Nanobody swaps against a CENP-V/GFA domain-containing protein

The target is a CENP-V/GFA domain-containing protein from Phanerochaete. The binder, a nanobody, covers the target's first eighteen or so residues, a run of loop and short helix, along with a patch formed by L69, E70, N71 and K72, and the nearby residues R91, L110, G111 and Y112. The surface is mixed: greasy at I13, L15 and L69, negative at E18 and E70, positive at K72 and R91. Every structure and outcome here is a model's prediction, not a measurement, and experiments could show something different.

Target sequence: MSSTADSELTAAIPLWPEGAELKHYTGGCHCRQFRYRLTHPVFEEGQFEVVVCNCSFCTAHGKMNIYALENKFELLSNNVEELKLYQFHARVVEHYFCPTCGVQFLTKALGYVVVNARTVDGVDLMKLKIKHVDLRNT

Starting nanobody: EVQLVESGGGLVQAGGSLRLSCVASGITKDLAFMAWYRQPPGNERDWVATIVRDETVYADSVKGRFTVSRDNAKNTLYLQMNSLEPEDTATYYCWDFEYKIWGQGTLVTVSS

Predicted structure:
């Protein structure tokens, strides 16, 4: 039964503070074949925590995770079906890669998108507020 | 202790309707961050809908047929399910993102 994995996933999703100042971000993969728009609380100057977990997948791909309801994310070029899909634990977690340049910018799970903050336009990684999460054994 | 209890499940014909309830006890604040999930027999738990304050998002498979509502005076989350299909057969669970708890579930069976 996969309910424990679902519980850990849903429990990791951060809550947006009431009245949080929202910003419209753009981003995409390195080759620019895939471009997106994302609405999220302001985070690029340390206003909102960006999650870095040490599980093998996130470690291998250098993920710096920000989370939003799926209606806050829009793929602007090409369709999601043109991305490469990877799943390894639960089928409800869908990791997407650009098939050309290999950048992992989008994960979809349980009504949420998880966006790799490294792929957001104009982000200075040295200014981000990082929350480290230990999920190595999951 | 905070608990969630779902109810309203049962047997219904395809095309029919049901309204599920998720009653929260031990809660001292609004049900601002809630979701409905379902687990079809023999399958993983699937997402149905999420309500975050005043925004509601639905899985594509239920858009236009299911509606989430909330009555904070009764500490209750509702799922109104219309135009039910056999593929909607599942145990339905509510989830509270703030307290990080599941209910025990209520079974919905949709016969063809």
């Amino acid at each position: 039964m996969s309910s424990t994995a679902d519980s850990e996933l849903t429990a990791a999703i951060p809550l947006w503070p009431e009245g949080a100042e929202l910003k419209h971000y753009t981003g995409g993969c390195h080759c620019r074949q895939f471009r997106y728009r994302l609405t999220h609380p302001v985070f690029e100057e340390g206003q909102f925590e960006v999650v870095v977990c040490n599980c093998s997948f996130c470690t291998a791909h250098g993920k710096m995770n920000i989370y939003a309801l799926e209606n806050k994310f829009e793929l602007l070029s090409n369709n999601v079906e043109e991305l490469k899909l990877y799943q390894f634990h639960a089928r409800v977690v869908e990791h997407y890669f650009c098939p050309t340049c290999g950048v992992q910018f989008l994960t979809k799970a349980l009504g949420y998108v998880v966006v790799n903050a490294r792929t957001v336009d104009g982000v200075d990684l040295m200014k981000l507020k990082i929350k480290h999460v230990d999920l190595r054994n999951t | 202790e905070v608990q969630l209890v779902e109810s309203g499940g049962g047997l219904v014909q395809a095309g029919g309707s049901l309204r599920l309830s998720c009653v929260a006890s031990g809660i001292t604040k609004d049900l601002a961050f809630m979701a409905w999930y379902r687990q079809p027999p023999g399958n993983e738990r699937d997402w149905v809908a999420t309500i975050v304050r005043d925004e509601t998002v639905y899985a594509d498979s239920v858009k236009g047929r299911f509606t989430v509502s909330r009555d904070n005076a009764k500490n209750t989350l509702y799922l109104q399910m219309n135009s039910l299909e056999p593929e909607d057969t599942a145990t339905y669970y509510c989830w509270d993102f703030e307290y990080k708890i599941w209910g025990q579930g209520t079974l919905v069976t949709v016969s063809s």

In the starting model, CDR2 does much of the work. The binder's T50, V52 and V57 rest on the target's L69, E55 pairs with K72, and R53 reaches W16 and E18. In CDR3, W95 sits by T10, F97 by Y112, E98 by L15 and K100 by A11. F33 in CDR1 covers L15, and framework D46 pairs with R91. Each candidate below is compared with the parent, meaning the best design so far.

1. Q: In CDR2, what does E55D/V57A do?
A: This candidate is expected to help, and it becomes the parent. E55 paired with K72; D55 keeps that salt bridge and adds a hydrogen bond to N71 and contact with L69. A57 still touches L69 and E70, and meets G111 instead of N71. Aspartate keeps the negative charge on a shorter side chain, which probably suits K72 and N71 together, though the two swaps are not separated.

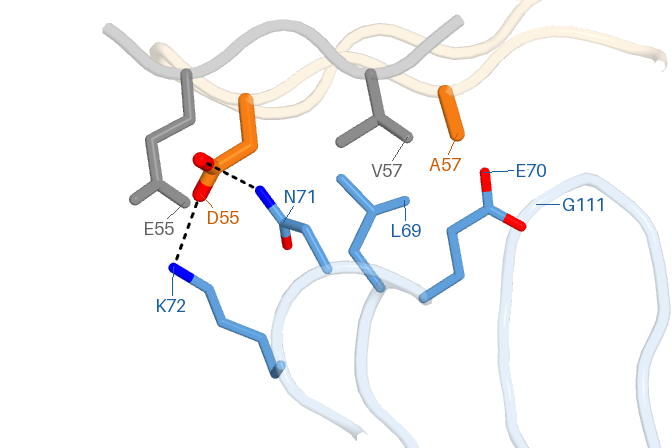
Close-up of E55D/V57A, with the old side chains gray, the new ones orange and the target's L69, E70, N71, K72 and G111 blue. Dashes in these pictures mark polar contacts in a single prediction; the text counts only contacts that most of the models share.

2. Q: What happens with R53Y in CDR2 and F97V in CDR3?
A: The pair is expected to hurt badly, so the parent stays. Y53 still bonds to the backbone of W16, adds the backbone of E18, and keeps its contact with E18. V97, however, is only marginally in reach of T10, where F97 sat firmly. F33 also loses I13 and Y112. Valine's smaller side chain may fill this spot less well, but the pair alone cannot prove it.

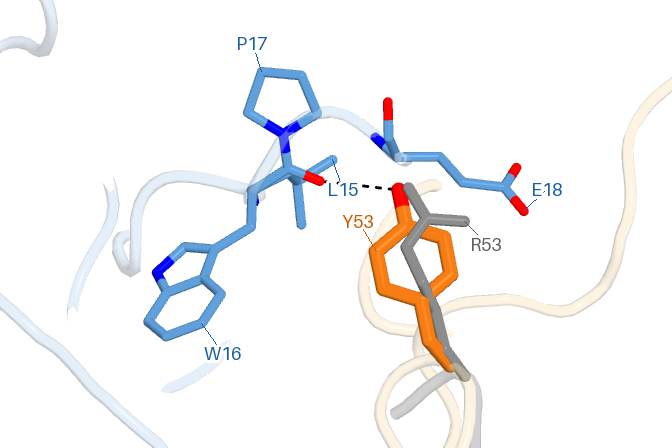
Close-up of R53Y, with the target's L15, W16, P17 and E18.

3. Q: Still in CDR2, how does V52Y/Y58K fare?
A: Much worse than the parent, by prediction, and it is not carried forward. In the parent, V52 rests on L69 and Y58 is just within reach of E70. With both swaps the model cannot place the binder with confidence, so there are no new contacts to read. Tyrosine is much bulkier than valine, which may be a poor match for the space by L69; the part played by Y58K is unknown.

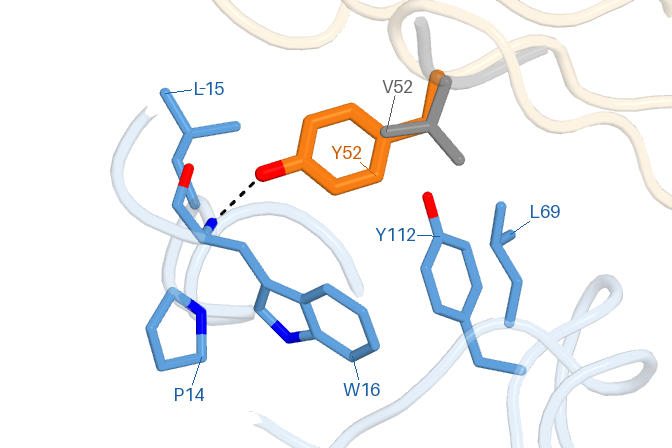
Close-up of V52Y, with the target's P14, L15, W16, L69 and Y112.

4. Q: What if R53S in CDR2 is joined by W95L in CDR3?
A: A large loss is expected, and the parent is kept. R53 touches L15 and E18 and bonds to the backbone of W16, while W95 lies at the edge of T10. The candidate has no dependable modelled placement. Serine is too short to span what arginine does, a likely but unproven part of the loss, since W95L changed too.

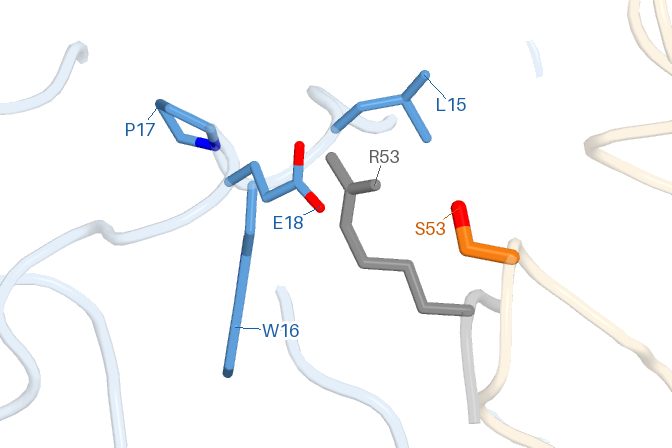
Close-up of R53S, with the target's L15, W16, P17 and E18.

5. Q: Within CDR3, what does F97V/K100P bring?
A: It is expected to hurt, plainly though not drastically, and the parent stands. V97 again has only a slight hold on T10, and P100 has no lasting contact where K100 touched A11. D55 loses its hydrogen bond to N71. There are gains, including a salt bridge from the binder's K63 to E70, but they do not make up the difference. Proline lacks lysine's long, charged side chain, which may be why contact with A11 goes.

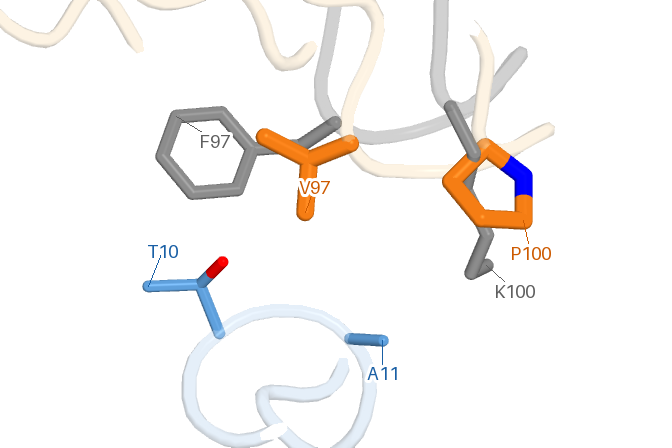
Close-up of F97V/K100P, with the target's T10 and A11.

6. Q: How does the interface take F33S in CDR1 with T56M in CDR2?
A: Little change is expected, and the parent is retained. F33 covers I13, L15 and Y112; S33 only grazes L15. M56, like T56, has just a light touch on L69. Elsewhere F97 picks up I13 and K100 bonds to the backbone of A11, while R53 loses L15. Those gains may offset the loss of the aromatic ring at 33.

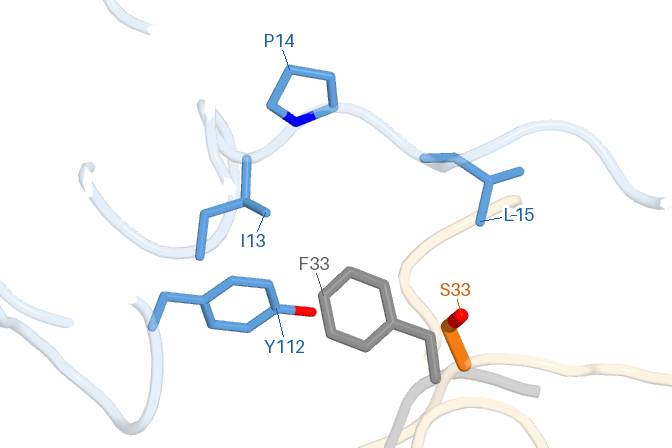
Close-up of F33S, with the target's I13, P14, L15 and Y112.

7. Q: What does R53Y in CDR2 do when paired with E98Q in CDR3?
A: This one is expected to help, and it becomes the new parent. Y53 bonds to the backbones of W16 and E18 and stays against E18, though it gives up R53's contact with L15. Q98 stays on L15, as E98 did. F97 now reaches Y112, and K100 bonds to the backbone of A11. Glutamine removes a charge beside a greasy leucine, a plausible benefit, but the two swaps cannot be credited separately.

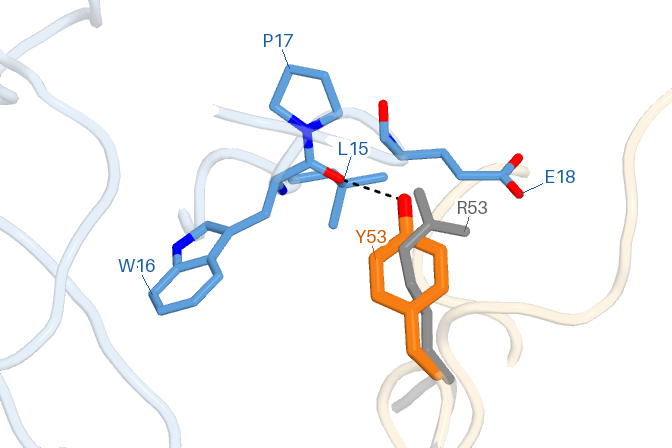
Close-up of R53Y, with the target's L15, W16, P17 and E18.

8. Q: What follows from F33N in CDR1 and K100R in CDR3?
A: The prediction is close to level with the parent, which stays. N33 keeps L15 but loses W16. R100 bonds to the backbones of A11 and I13, where K100 bonded to A11 alone and also rested on it. F97 trades Y112 for I13. Arginine, like lysine, is long and positively charged, so it can probably do a similar job here.

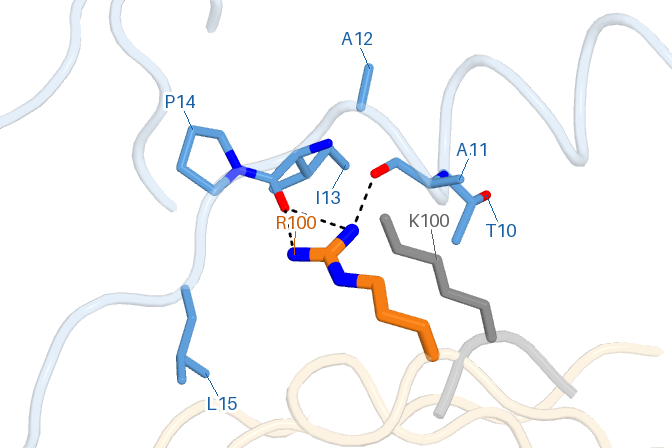
Close-up of K100R, with the target's T10, A11, A12, I13, P14 and L15.

9. Q: And F97V/K100R, both in CDR3?
A: Here the expected harm is large, and the parent is unchanged. V97 holds T10 but loses Y112. R100 touches A11 without the hydrogen bond that K100 made, and D55 no longer rests on N71. F33 gains I13 and Y112, and K63 pairs with E70. Valine's shorter reach may explain the loss of Y112, but the contacts do not account for so large a drop.

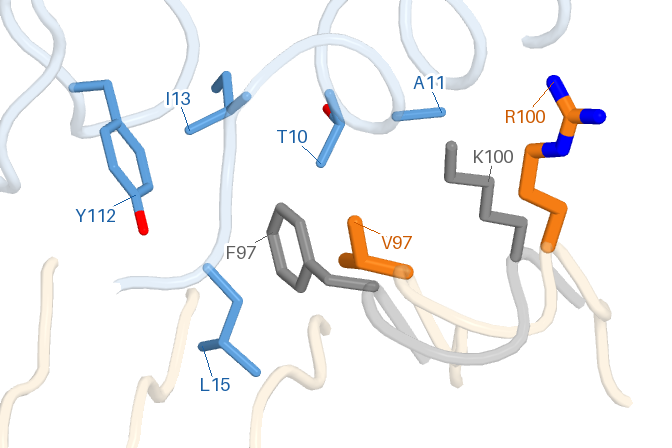
Close-up of F97V/K100R, with the target's T10, A11, I13, L15 and Y112.

10. Q: What is the effect of V52I in CDR2 with K100L in CDR3?
A: Far worse than the parent, the model predicts, so nothing is carried forward. V52 rests on L69, and K100 both touches A11 and bonds to its backbone. The candidate's placement is too uncertain to interpret. Leucine's side chain cannot form K100's hydrogen bond, which may contribute, but V52I is not ruled out.

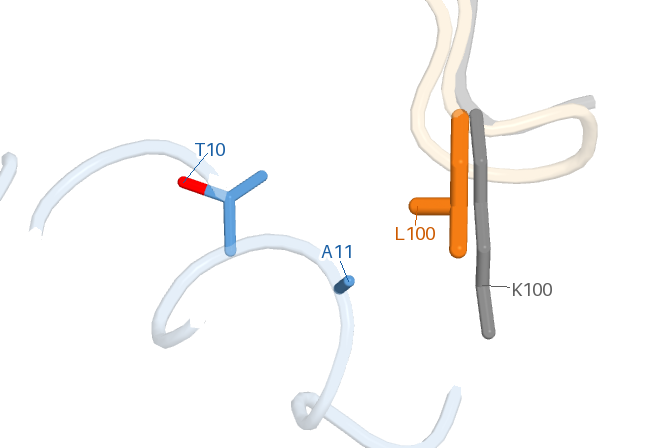
Close-up of K100L, with the variant laid onto the earlier design's pose and the target's T10 and A11.

11. Q: What if V52I comes with T56R, both in CDR2?
A: This pair, too, is expected to hurt severely, and the parent remains. I52 keeps V52's contact with L69. R56 forms a hydrogen bond to N71 through its own backbone, where T56 was only close to L69. Nearby, D55 loses its contact with N71, and A57 loses E70 and G111. Arginine's bulk may disturb its neighbors, but the contacts leave much of the drop unexplained.

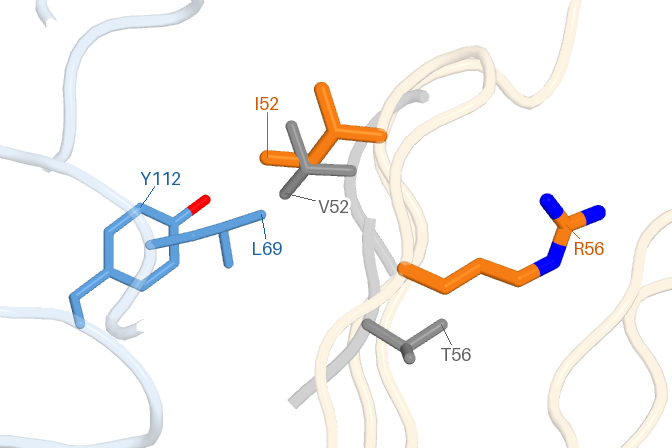
Close-up of V52I/T56R, with the target's L69 and Y112.

12. Q: How does D55E in CDR2 do alongside F97D in CDR3?
A: A steep loss is expected, and the parent holds. D55 pairs with K72 and bonds to N71; F97 lies against T10 and Y112. No trustworthy placement emerges for the candidate. Aspartate at 97 swaps a greasy ring for a small charged group, a likely poor fit beside Y112. Glutamate at 55 was workable in the starting design, though that does not clear it here.

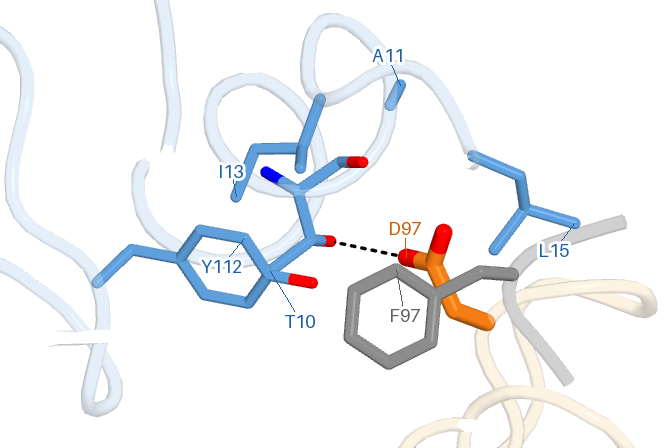
Close-up of F97D, with the target's T10, A11, I13, L15 and Y112.

13. Q: With V52W/D55Y, two large aromatics enter CDR2; what then?
A: The candidate is expected to be much worse, and the parent is kept. The modelled binder sits differently on the target: W52 meets Y67 and Y112 instead of L69, and Y55 meets Y67 instead of N71 and K72. Tyrosine has no negative charge to pair with K72, which may help explain the shift, though W52 could equally drive it.

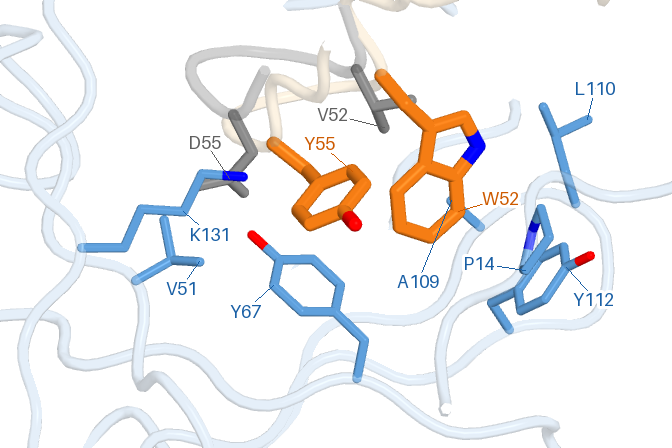
Close-up of V52W/D55Y, with the old binder laid onto the new pose and the target's P14, V51, Y67, A109, L110, Y112 and K131.

14. Q: What does F33P in CDR1 do together with D55W in CDR2?
A: It is expected to hurt a great deal, leaving the parent in place. F33 covers L15 and W16, while D55 serves N71 and K72. The model finds no placement it can stand behind. Tryptophan cannot replace aspartate's charge opposite K72, a probable factor, but F33P may matter as well.

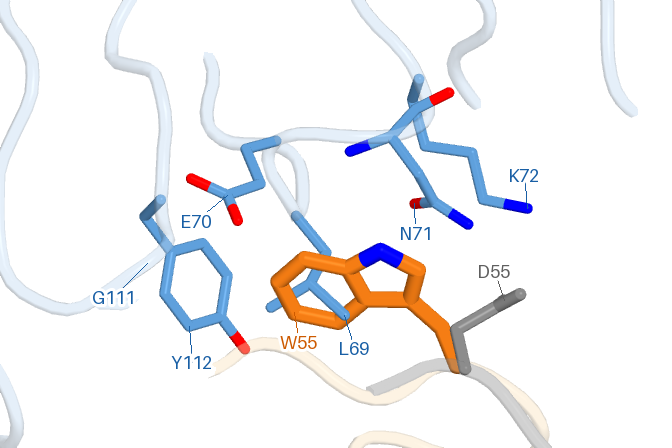
Close-up of D55W, with the variant laid onto the earlier design's pose and the target's L69, E70, N71, K72, G111 and Y112.

15. Q: Finally, what of F33L in CDR1 with F97V in CDR3?
A: Hardly any change is expected, and the parent is not replaced. L33 leaves L15 and W16 for Y112, and V97 makes only faint contact with T10 and I13. Y53 loses its bond to the backbone of E18, and D55 its contact with N71. In return, A32 reaches L15, Y37 reaches L110, and T50 bonds to the backbone of L110. These new contacts may roughly balance the losses.

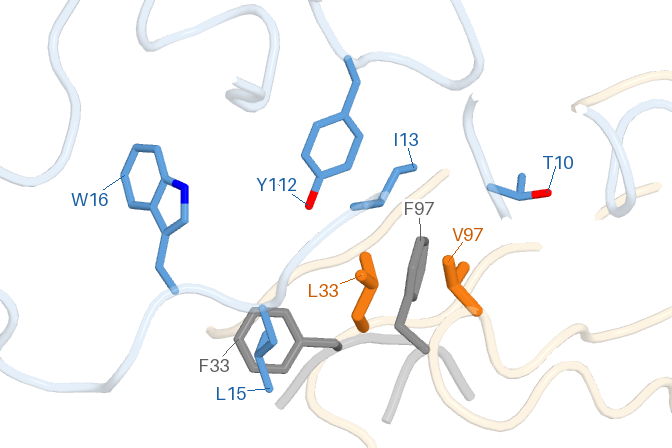
Close-up of F33L/F97V, with the target's T10, I13, L15, W16 and Y112.

The best design overall is the candidate from paragraph 7, which carries E55D, V57A, R53Y and E98Q. It is predicted to be better than the start, and its interface is modelled with moderate confidence.

Final nanobody: EVQLVESGGGLVQAGGSLRLSCVASGITKDLAFMAWYRQPPGNERDWVATIVYDDTAYADSVKGRFTVSRDNAKNTLYLQMNSLEPEDTATYYCWDFQYKIWGQGTLVTVSS

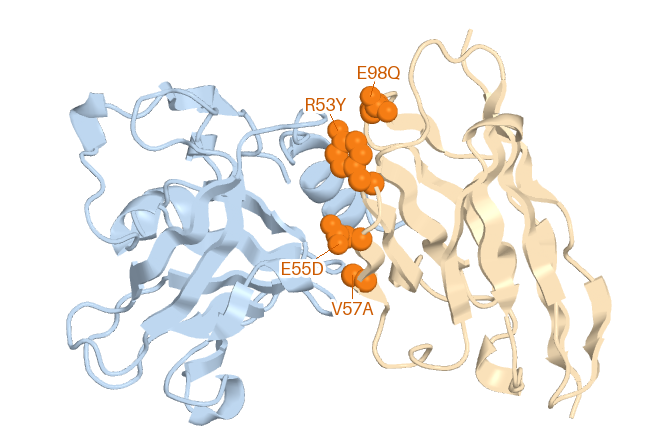
The whole final complex, with the target pale blue, the binder pale orange and the side chains that differ from the start shown as orange spheres.

What does this target want from a binder? The predictions favor a short negative side chain at 55, facing K72 and N71. Glutamate served in the starting design, but the candidates with tyrosine or tryptophan there fall far behind. At 52, beside L69, they favor keeping valine: isoleucine, tyrosine and tryptophan all appear in poor candidates, though always with a second swap. Small alanine at 57 is compatible with the best design.

At 53, the predictions favor a side chain long enough to bond to the backbone of W16. Tyrosine does this and adds E18, and arginine also works; serine appears only in a failed pair. At 100, a long positive side chain suits the backbone of A11. Arginine can stand in for lysine, but its result depends on its partner, while proline and leucine appear only in losing pairs.

At 97, phenylalanine looks the safest choice beside T10 and Y112. Valine accompanies three losses but also one near-tie, so it is a risk and not a rule. Aspartate was tried once, in a pair that fared badly. Position 98 accepts neutral glutamine against L15. Position 33 is more forgiving: serine, asparagine and leucine all come out near level, and only the pair containing proline collapses. Most of these swaps were tested in pairs, so single swaps would be the clearest next test.